# Editing a nanobody against a BD-FAE-like domain

A histidine, set in a loop between an aspartate and a glycine, is the landmark of this binding site. The target is a BD-FAE-like domain-containing protein from Bacteroidota, and the sequence shown may be just one domain of it. The binder was a 112-residue nanobody, edited in rounds that each began from the best design so far. All structures and changes in binding described here were computed, and none was measured.

Target: MSDVAYGPDARQKMDVYLPEGRTSGTPVVVLLHGGGFVAGDKSDIAAPSRQLSEKGYVVLNMNYRLVDTAGILQTPIVHKPSAVRITEQLQDIKLAVGVAAGKAAEWKIRVDRWAIAGHSAGATLAMLYAYTDVNADGRVKVAANWAGATDFSFQDESQFDQVDPRLVEIYYRAVGYEPVNANKLAYMAVSPYWVVSSGKGKATINIRPENNELFNMPDVSATLYEAFTNVLNSKNIPNRYIEIAGADHGFSQPGNWDKVITETDIFFREEL

Starting nanobody: EVQLVESGGGLVQAGGSLRLSCVASGIPLFDGSMAWYRQPPGNERDWVATITGSKTMYADSVKGRFTVSRDNAKNTLYLQMNSLEPEDTATYYCWDSYWSIWGQGTLVTVSS

In silico complex, binder last:
Amino acid sequence: MSDVAYGPDARQKMDVYLPEGRTSGTPVVVLLHGGGFVAGDKSDIAAPSRQLSEKGYVVLNMNYRLVDTAGILQTPIVHKPSAVRITEQLQDIKLAVGVAAGKAAEWKIRVDRWAIAGHSAGATLAMLYAYTDVNADGRVKVAANWAGATDFSFQDESQFDQVDPRLVEIYYRAVGYEPVNANKLAYMAVSPYWVVSSGKGKATINIRPENNELFNMPDVSATLYEAFTNVLNSKNIPNRYIEIAGADHGFSQPGNWDKVITETDIFFREEL
Amino acid sequence: EVQLVESGGGLVQAGGSLRLSCVASGIPLFDGSMAWYRQPPGNERDWVATITGSKTMYADSVKGRFTVSRDNAKNTLYLQMNSLEPEDTATYYCWDSYWSIWGQGTLVTVSS
């Protein structure tokens, strides 16, 4: 089913994949596209959605409202808040989950123990939804992180002097707080690493491309994924870390999405 | 609105040439990996070419005929397609790794 509305905004729509032969025990996966919180569309992950549906999942491949980029390409860069932040994007996930949960009997889907997955920025949103109070009824039990950033924090605001100022503006608009030392906690709050460190978390599979081209921000380094794995382990949270040999950030080489989906399915079946 | 927009597609006779462009709007392009893909009618999306920094890579089926390049000052990725064959008929998509986004595609039809 295409473009199922979950809210009044034109982007508050989802594609619903209902596999044949589904039952009240059929697992549900919410899927989130990437695009740096400012871009992207559910069509970008339509193929992963079909692959999961072929594995017997009900898939909710959703769009979400995007962080405003007006004026970012101007000289000087326009500095302004965005009405849509990561907070509003998490509320969009909550609305989509609510609409789908209200259809559980009609769609013949499982009423509890759902999964959530995302690619890139969508992976960050997936983990933040699963781990925090927006997942209020605890329905989402497991997350898949496909090449997403886990740590947006900084030790000192001067670190942003080395970052493209257009990207700094995007992070300001996405987080909703100036990237200065007084606001470190706001950046930790949108970092899955620090959310887990604070004692919140859900079972998570982390899948990292070996040849990640994203070079400074968002940080998708092996070192950061190892640190995230370590904090999950220290909190006794079930997890798995897979590196896909030869893959770029998009897992775009032949066979790479097959591996990503296979490993995700194995982990979801263990944890749902 | 943030998007990648391809252009330059169209109908061309076998042996001809086309130059595709992919322009980013609303976001800057960086020196990471960008790629061209194509989806022949009724088929899956196939990789065509990748540029990472100054390094280029090509699928065997297009090597020597296609050239990928970019101009970050113009926020544009290019695909020069020479010696076109009917099997090159497809919708061509650009992809940017930094932002993890796809363009909407431009149709190339190569007639015999």

Residues are numbered sequentially along each chain, not by an antibody scheme. In the starting model, the nanobody's CDR3 lay between the target's landmark His249 and its glycine-rich loop at Gly34 to Gly36, while CDR1 reached toward the target's Leu73, Asp164 and Arg166.

## Round 1: Ser100→Met

Ser100, in CDR3, formed hydrogen bonds with the target's Ser120 and His249. With methionine in its place, computed binding went down, and the edit was dropped.

No reliable pose emerged. Methionine is longer than serine and lacks its hydroxyl, so it may have fitted poorly in this polar recess.

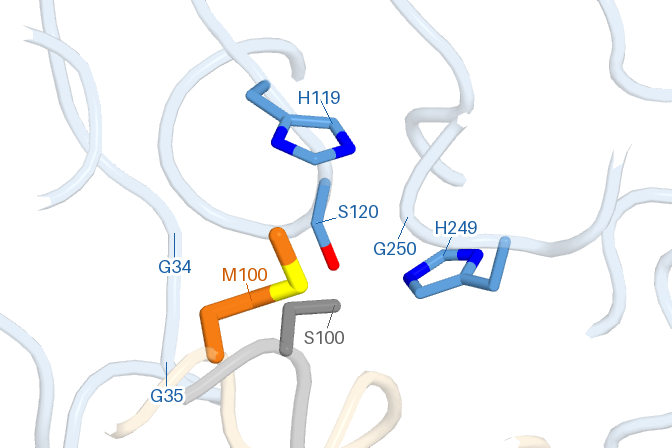
Ser100→Met near the target's Ser120 and His249, with the old side chain in gray, the new one in orange and target residues in blue. Only one of the repeated predictions is pictured each time, with dashes for its possible hydrogen bonds; some don't hold up in repeat predictions, and the text doesn't count them.

## Round 2: Ser97→Ala

Ser97, also in CDR3, only grazed the target's Glu213, Leu214 and His249. The alanine version scored above the starting nanobody and became the best design so far.

Ala97 packed against His249, and the pose shifted. The nanobody's Trp47 gained contact with the target's Ser252 and Gln253, and its Phe30 with Leu167, while a few contacts were lost, including Trp99's backbone hydrogen bond to the target's Gly35. Removing a hydroxyl that had no steady partner may have let the loop settle against the histidine.

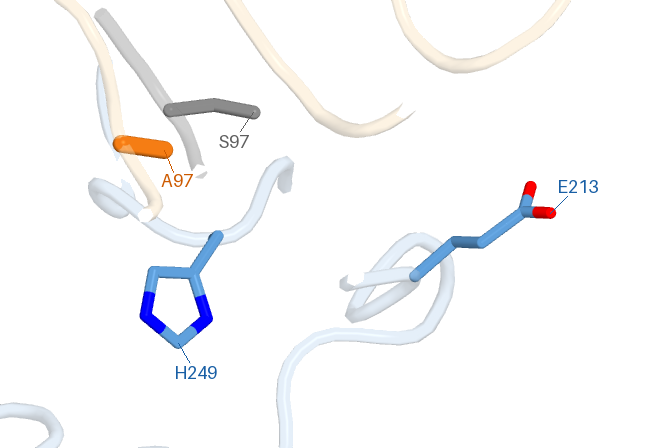
Ser97→Ala beside the target's Glu213 and His249.

## Round 3: Gly32→Ser

Gly32, in CDR1, brushed the target's loop at Glu213, Leu214 and Phe215. Serine left predicted affinity about the same, so glycine stayed.

The new side chain packed on Leu214. There was apparently room for it, but the contact brought no clear benefit.

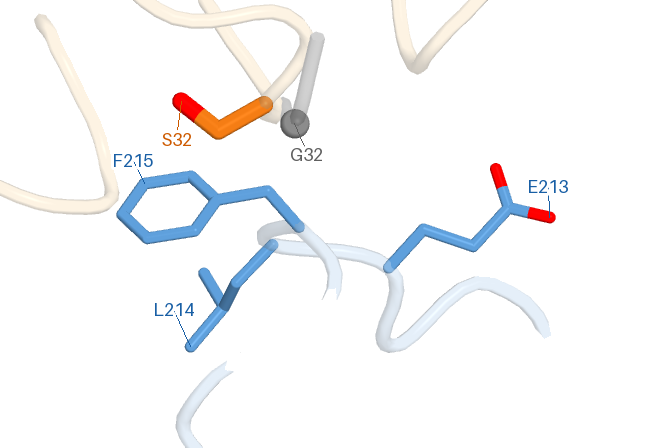
Gly32→Ser next to the target's Glu213, Leu214 and Phe215.

## Round 4: Met57→Gln

Met57, in CDR2, made only glancing contact with the target's Asn211, Gly246, Asp248 and Gln253. Predicted affinity decreased with glutamine, and the edit was set aside.

The complex could not be modelled with confidence. An amide would seem to suit such polar neighbours, and the contacts do not explain the loss.

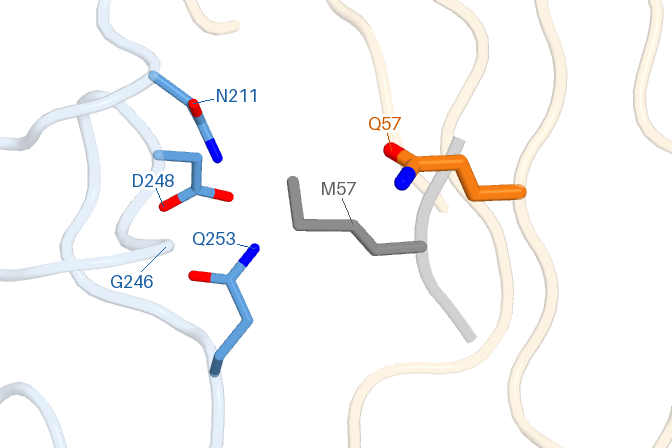
Met57→Gln among the target's Asn211, Gly246, Asp248 and Gln253.

## Round 5: Pro28→Ile

Pro28, in CDR1, rested against the target's Arg166. The isoleucine variant scored below the best design so far, and proline was retained.

Its pose was uncertain. Proline restricts the backbone, so it may have held CDR1 in a useful shape that isoleucine could not maintain.

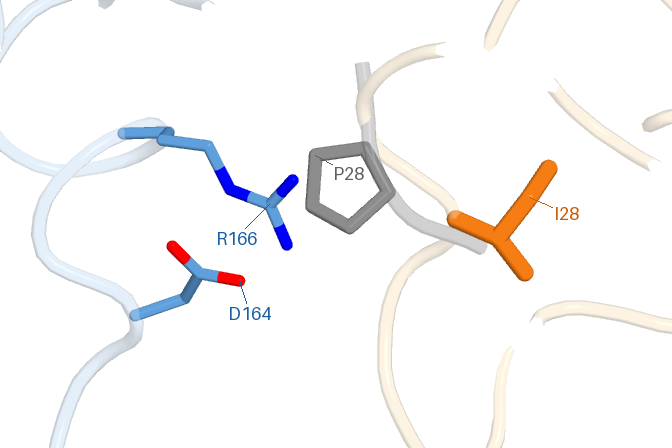
Pro28→Ile near the target's Asp164 and Arg166.

## Round 6: Phe30→Arg + Ser100→Thr

Phe30, in CDR1, packed on the target's Leu167, and Ser100 now lay against the target's Gly34. Computed binding fell sharply when both were replaced, and neither edit was kept.

There was no dependable pose to inspect. Arginine put a charge where a hydrophobic contact had been, and threonine added a branch close to the target's backbone. Either could have been responsible.

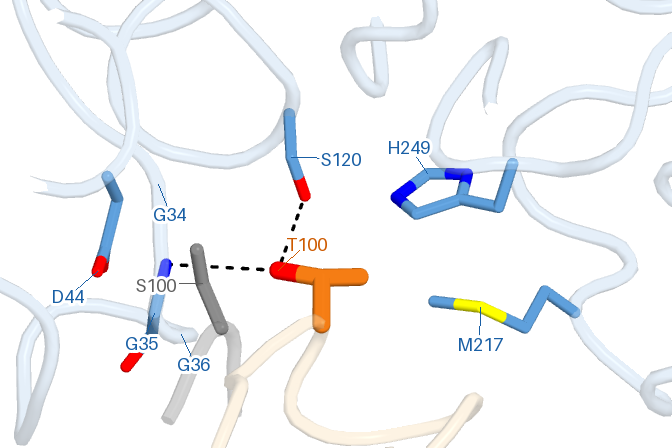
Ser100→Thr, with the target's Gly34 to Gly36, Asp44, Ser120 and His249.

## Round 7: Ser100→Arg

Ser100, still against the target's Gly34, was this time changed alone. Arginine scored far below the best design so far and was discarded.

Again the model gave no trustworthy pose. Although the target's Asp44 offered an opposite charge nearby, the long side chain probably could not fit.

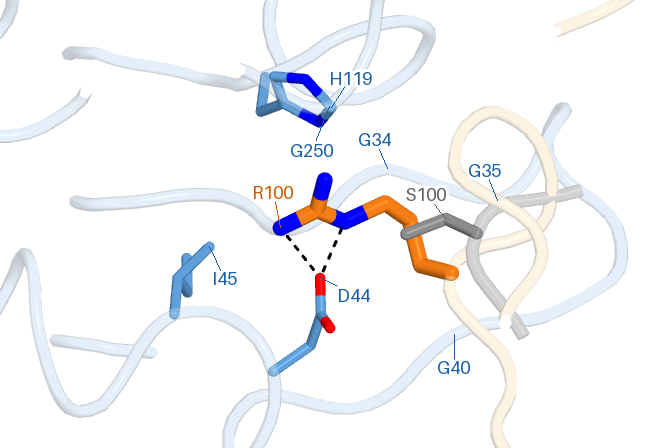
Ser100→Arg near the target's Gly34, Gly35, Asp44 and His119.

## Round 8: Ile101→Thr

Ile101, in CDR3, packed on the target's Ala39. Predicted affinity increased with threonine, and the edit was carried forward.

Thr101 scarcely reached Ala39, but the nanobody's Val2 regained contact with that residue, and its Lys55 met the target's Asn211. A smaller, more polar side chain may have allowed better seating overall.

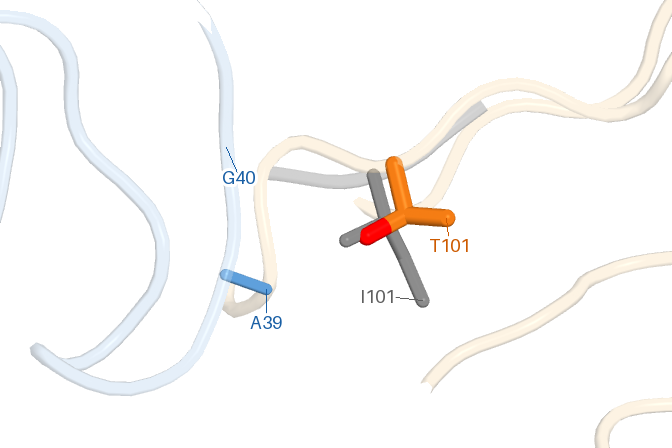
Ile101→Thr beside the target's Ala39 and Gly40.

## Round 9: Ser100→Asp

Ser100 at this stage packed on the target's Gly34 and hydrogen-bonded to its Asp44. Aspartate sent computed binding down, so serine remained.

Asp100 hydrogen-bonded to the backbone of Gly34 and touched Gly40 and Asp44, while the nanobody's Lys55 lost its contact with Asn211. Repulsion between the neighbouring aspartates probably outweighed the new interactions.

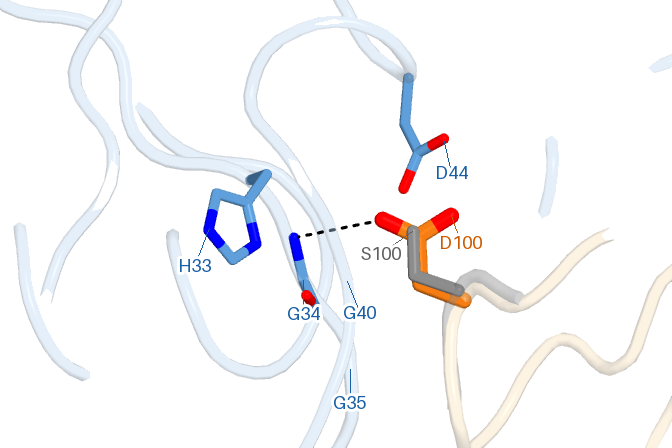
Ser100→Asp with the target's Gly34, Gly40 and Asp44.

## Round 10: Ile27→Leu + Met57→Gln

Ile27, in CDR1, lightly touched the target's Ile72 and Leu73, while Met57 now packed on the target's Asn211. The pair scored far above the best design so far, and both edits were adopted.

Leu27 packed on the target's Thr69. Gln57 hydrogen-bonded to Asn211 and the backbone of Gly246, and the nanobody's Ser33 gained a hydrogen bond to the backbone of His249. The same glutamine had lowered predicted affinity in round 4, so either Leu27 drove the gain or the amide helped only alongside Leu27 or Thr101.

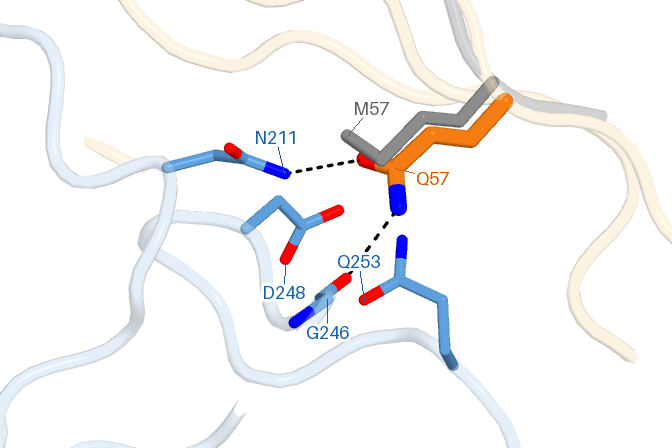
Met57→Gln with the target's Asn211, Gly246, Asp248 and Gln253.

## Round 11: Leu29→Phe + Gly32→Ser + Tyr98→Asn

In CDR1, Leu29 had no consistent target contact and Gly32 skimmed the target's Glu213. Tyr98, in CDR3, packed on the target's Gly36, Leu214 and Phe215, and formed backbone-to-backbone hydrogen bonds with Gly35 and Gly36. Computed binding went up, and all three edits were kept.

Phe29 also lacked a steady contact. Ser32 packed along the target's Glu213, Leu214 and Asn216, hydrogen-bonding to the Phe215 backbone and to both the backbone and side chain of Asn216. Asn98 packed on Phe215 and bonded to its backbone. The nanobody's Phe30 and Asp31 engaged Asn216 too, although Ser33 and Ser100 lost their bonds to His249 and Asp44, respectively.

Serine alone had changed little in round 3, so perhaps the smaller residue at 98 made room for this network. No edit can be credited individually.

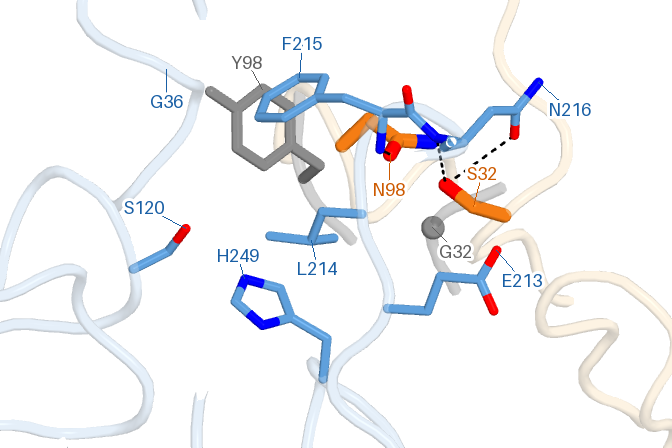
Tyr98→Asn and Gly32→Ser, with the target's Gly36 and its loop from Glu213 to Asn216.

## Round 12: Asn98→Tyr + Ser100→Pro

Asn98 packed on the target's Phe215 and bonded to its backbone, while Ser100 touched the target's Gly34 and bonded to the Gly35 backbone. Predicted affinity decreased steeply, and both edits were rejected.

Tyr98 hydrogen-bonded to the target's Tyr171 and packed on Leu214 and Pro218. Pro100 touched Gly34 and Gly35 without a hydrogen bond. In CDR1, Phe30 and Asp31 lost contacts with Asn216, and Ser32 with Glu213. Tyrosine may have displaced CDR1, or proline may have distorted CDR3.

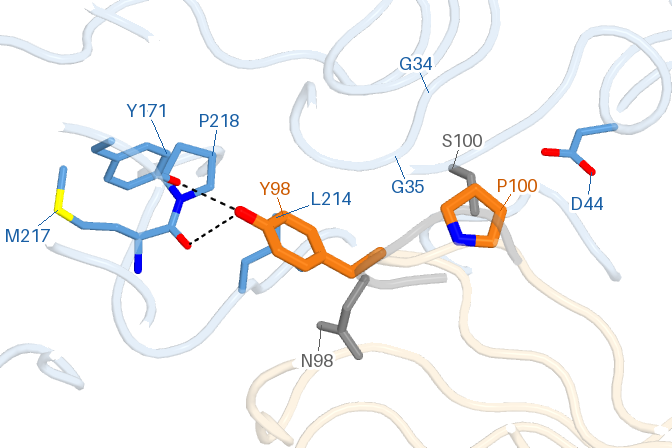
Asn98→Tyr and Ser100→Pro near the target's Gly34, Gly35, Tyr171, Leu214 and Pro218.

## Round 13: Ser100→Ala

Ser100 still lay on the target's Gly34, hydrogen-bonded to the Gly35 backbone. Alanine scored about level with the best design so far, which stayed as it was.

Ala100 kept the packing and lost the hydrogen bond. In this design, small size seemed to matter more than the hydroxyl.

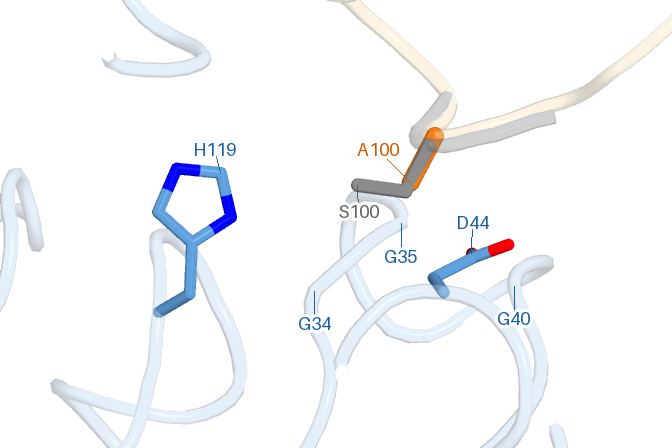
Ser100→Ala beside the target's Gly34 and Gly35.

## Round 14: Phe30→Leu

Phe30 packed on the target's Asp164, Phe215 and Asn216. Leucine caused a large drop in computed binding and was not kept.

Leu30 only grazed the target's Leu167. Although Asn98 gained a backbone hydrogen bond to the target's Gly36, Pro28 lost contact with Ile72 and Leu73, and Asp31 lost its backbone bond to Asn216. The broad aromatic ring probably anchored CDR1 in a way leucine could not.

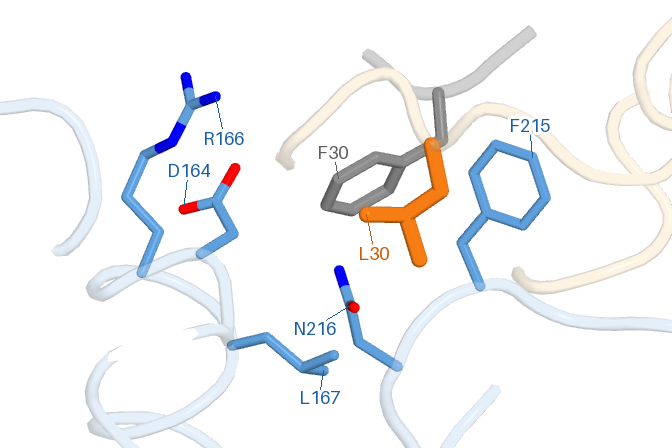
Phe30→Leu among the target's Asp164, Leu167, Phe215 and Asn216.

## The resulting design

The best design overall came from round 11 and carried Ile27→Leu + Leu29→Phe + Gly32→Ser + Met57→Gln + Ser97→Ala + Tyr98→Asn + Ile101→Thr. Its predicted affinity was far above that of the start, and its interface was modelled with confidence.

Final nanobody: EVQLVESGGGLVQAGGSLRLSCVASGLPFFDSSMAWYRQPPGNERDWVATITGSKTQYADSVKGRFTVSRDNAKNTLYLQMNSLEPEDTATYYCWDANWSTWGQGTLVTVSS

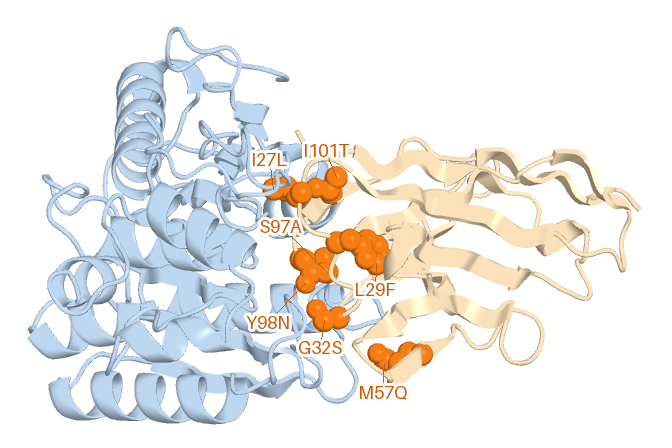
The whole final complex, with the target in pale blue, the nanobody in pale orange and the side chains that differ from the start as orange spheres.

## What this target wants from a binder

In CDR1, the predictions favored proline at 28, against the target's Ile72, Leu73 and Arg166, and phenylalanine at 30, against its Asp164, Phe215 and Asn216. In CDR3, they favored alanine at 97 on the target's His249, threonine over isoleucine at 101, and a small serine or alanine at 100 beside the target's Gly34.

Other preferences emerged only in combination. Ser32 and Asn98, introduced with Phe29, supplied compact polar partners for the target's Phe215 backbone and, in serine's case, Asn216. Leu27 on the target's Thr69 was favored together with Gln57 at the Gly246 backbone. The nanobody's Tyr37, Trp47, Trp95, Trp99 and Trp102 also lined the modelled interface, though none was tested.

The predictions argued against long or charged side chains at 100, isoleucine at 28 and leucine at 30. They also cautioned against judging an edit outside its context, since the same substitution could fare differently once other positions had changed.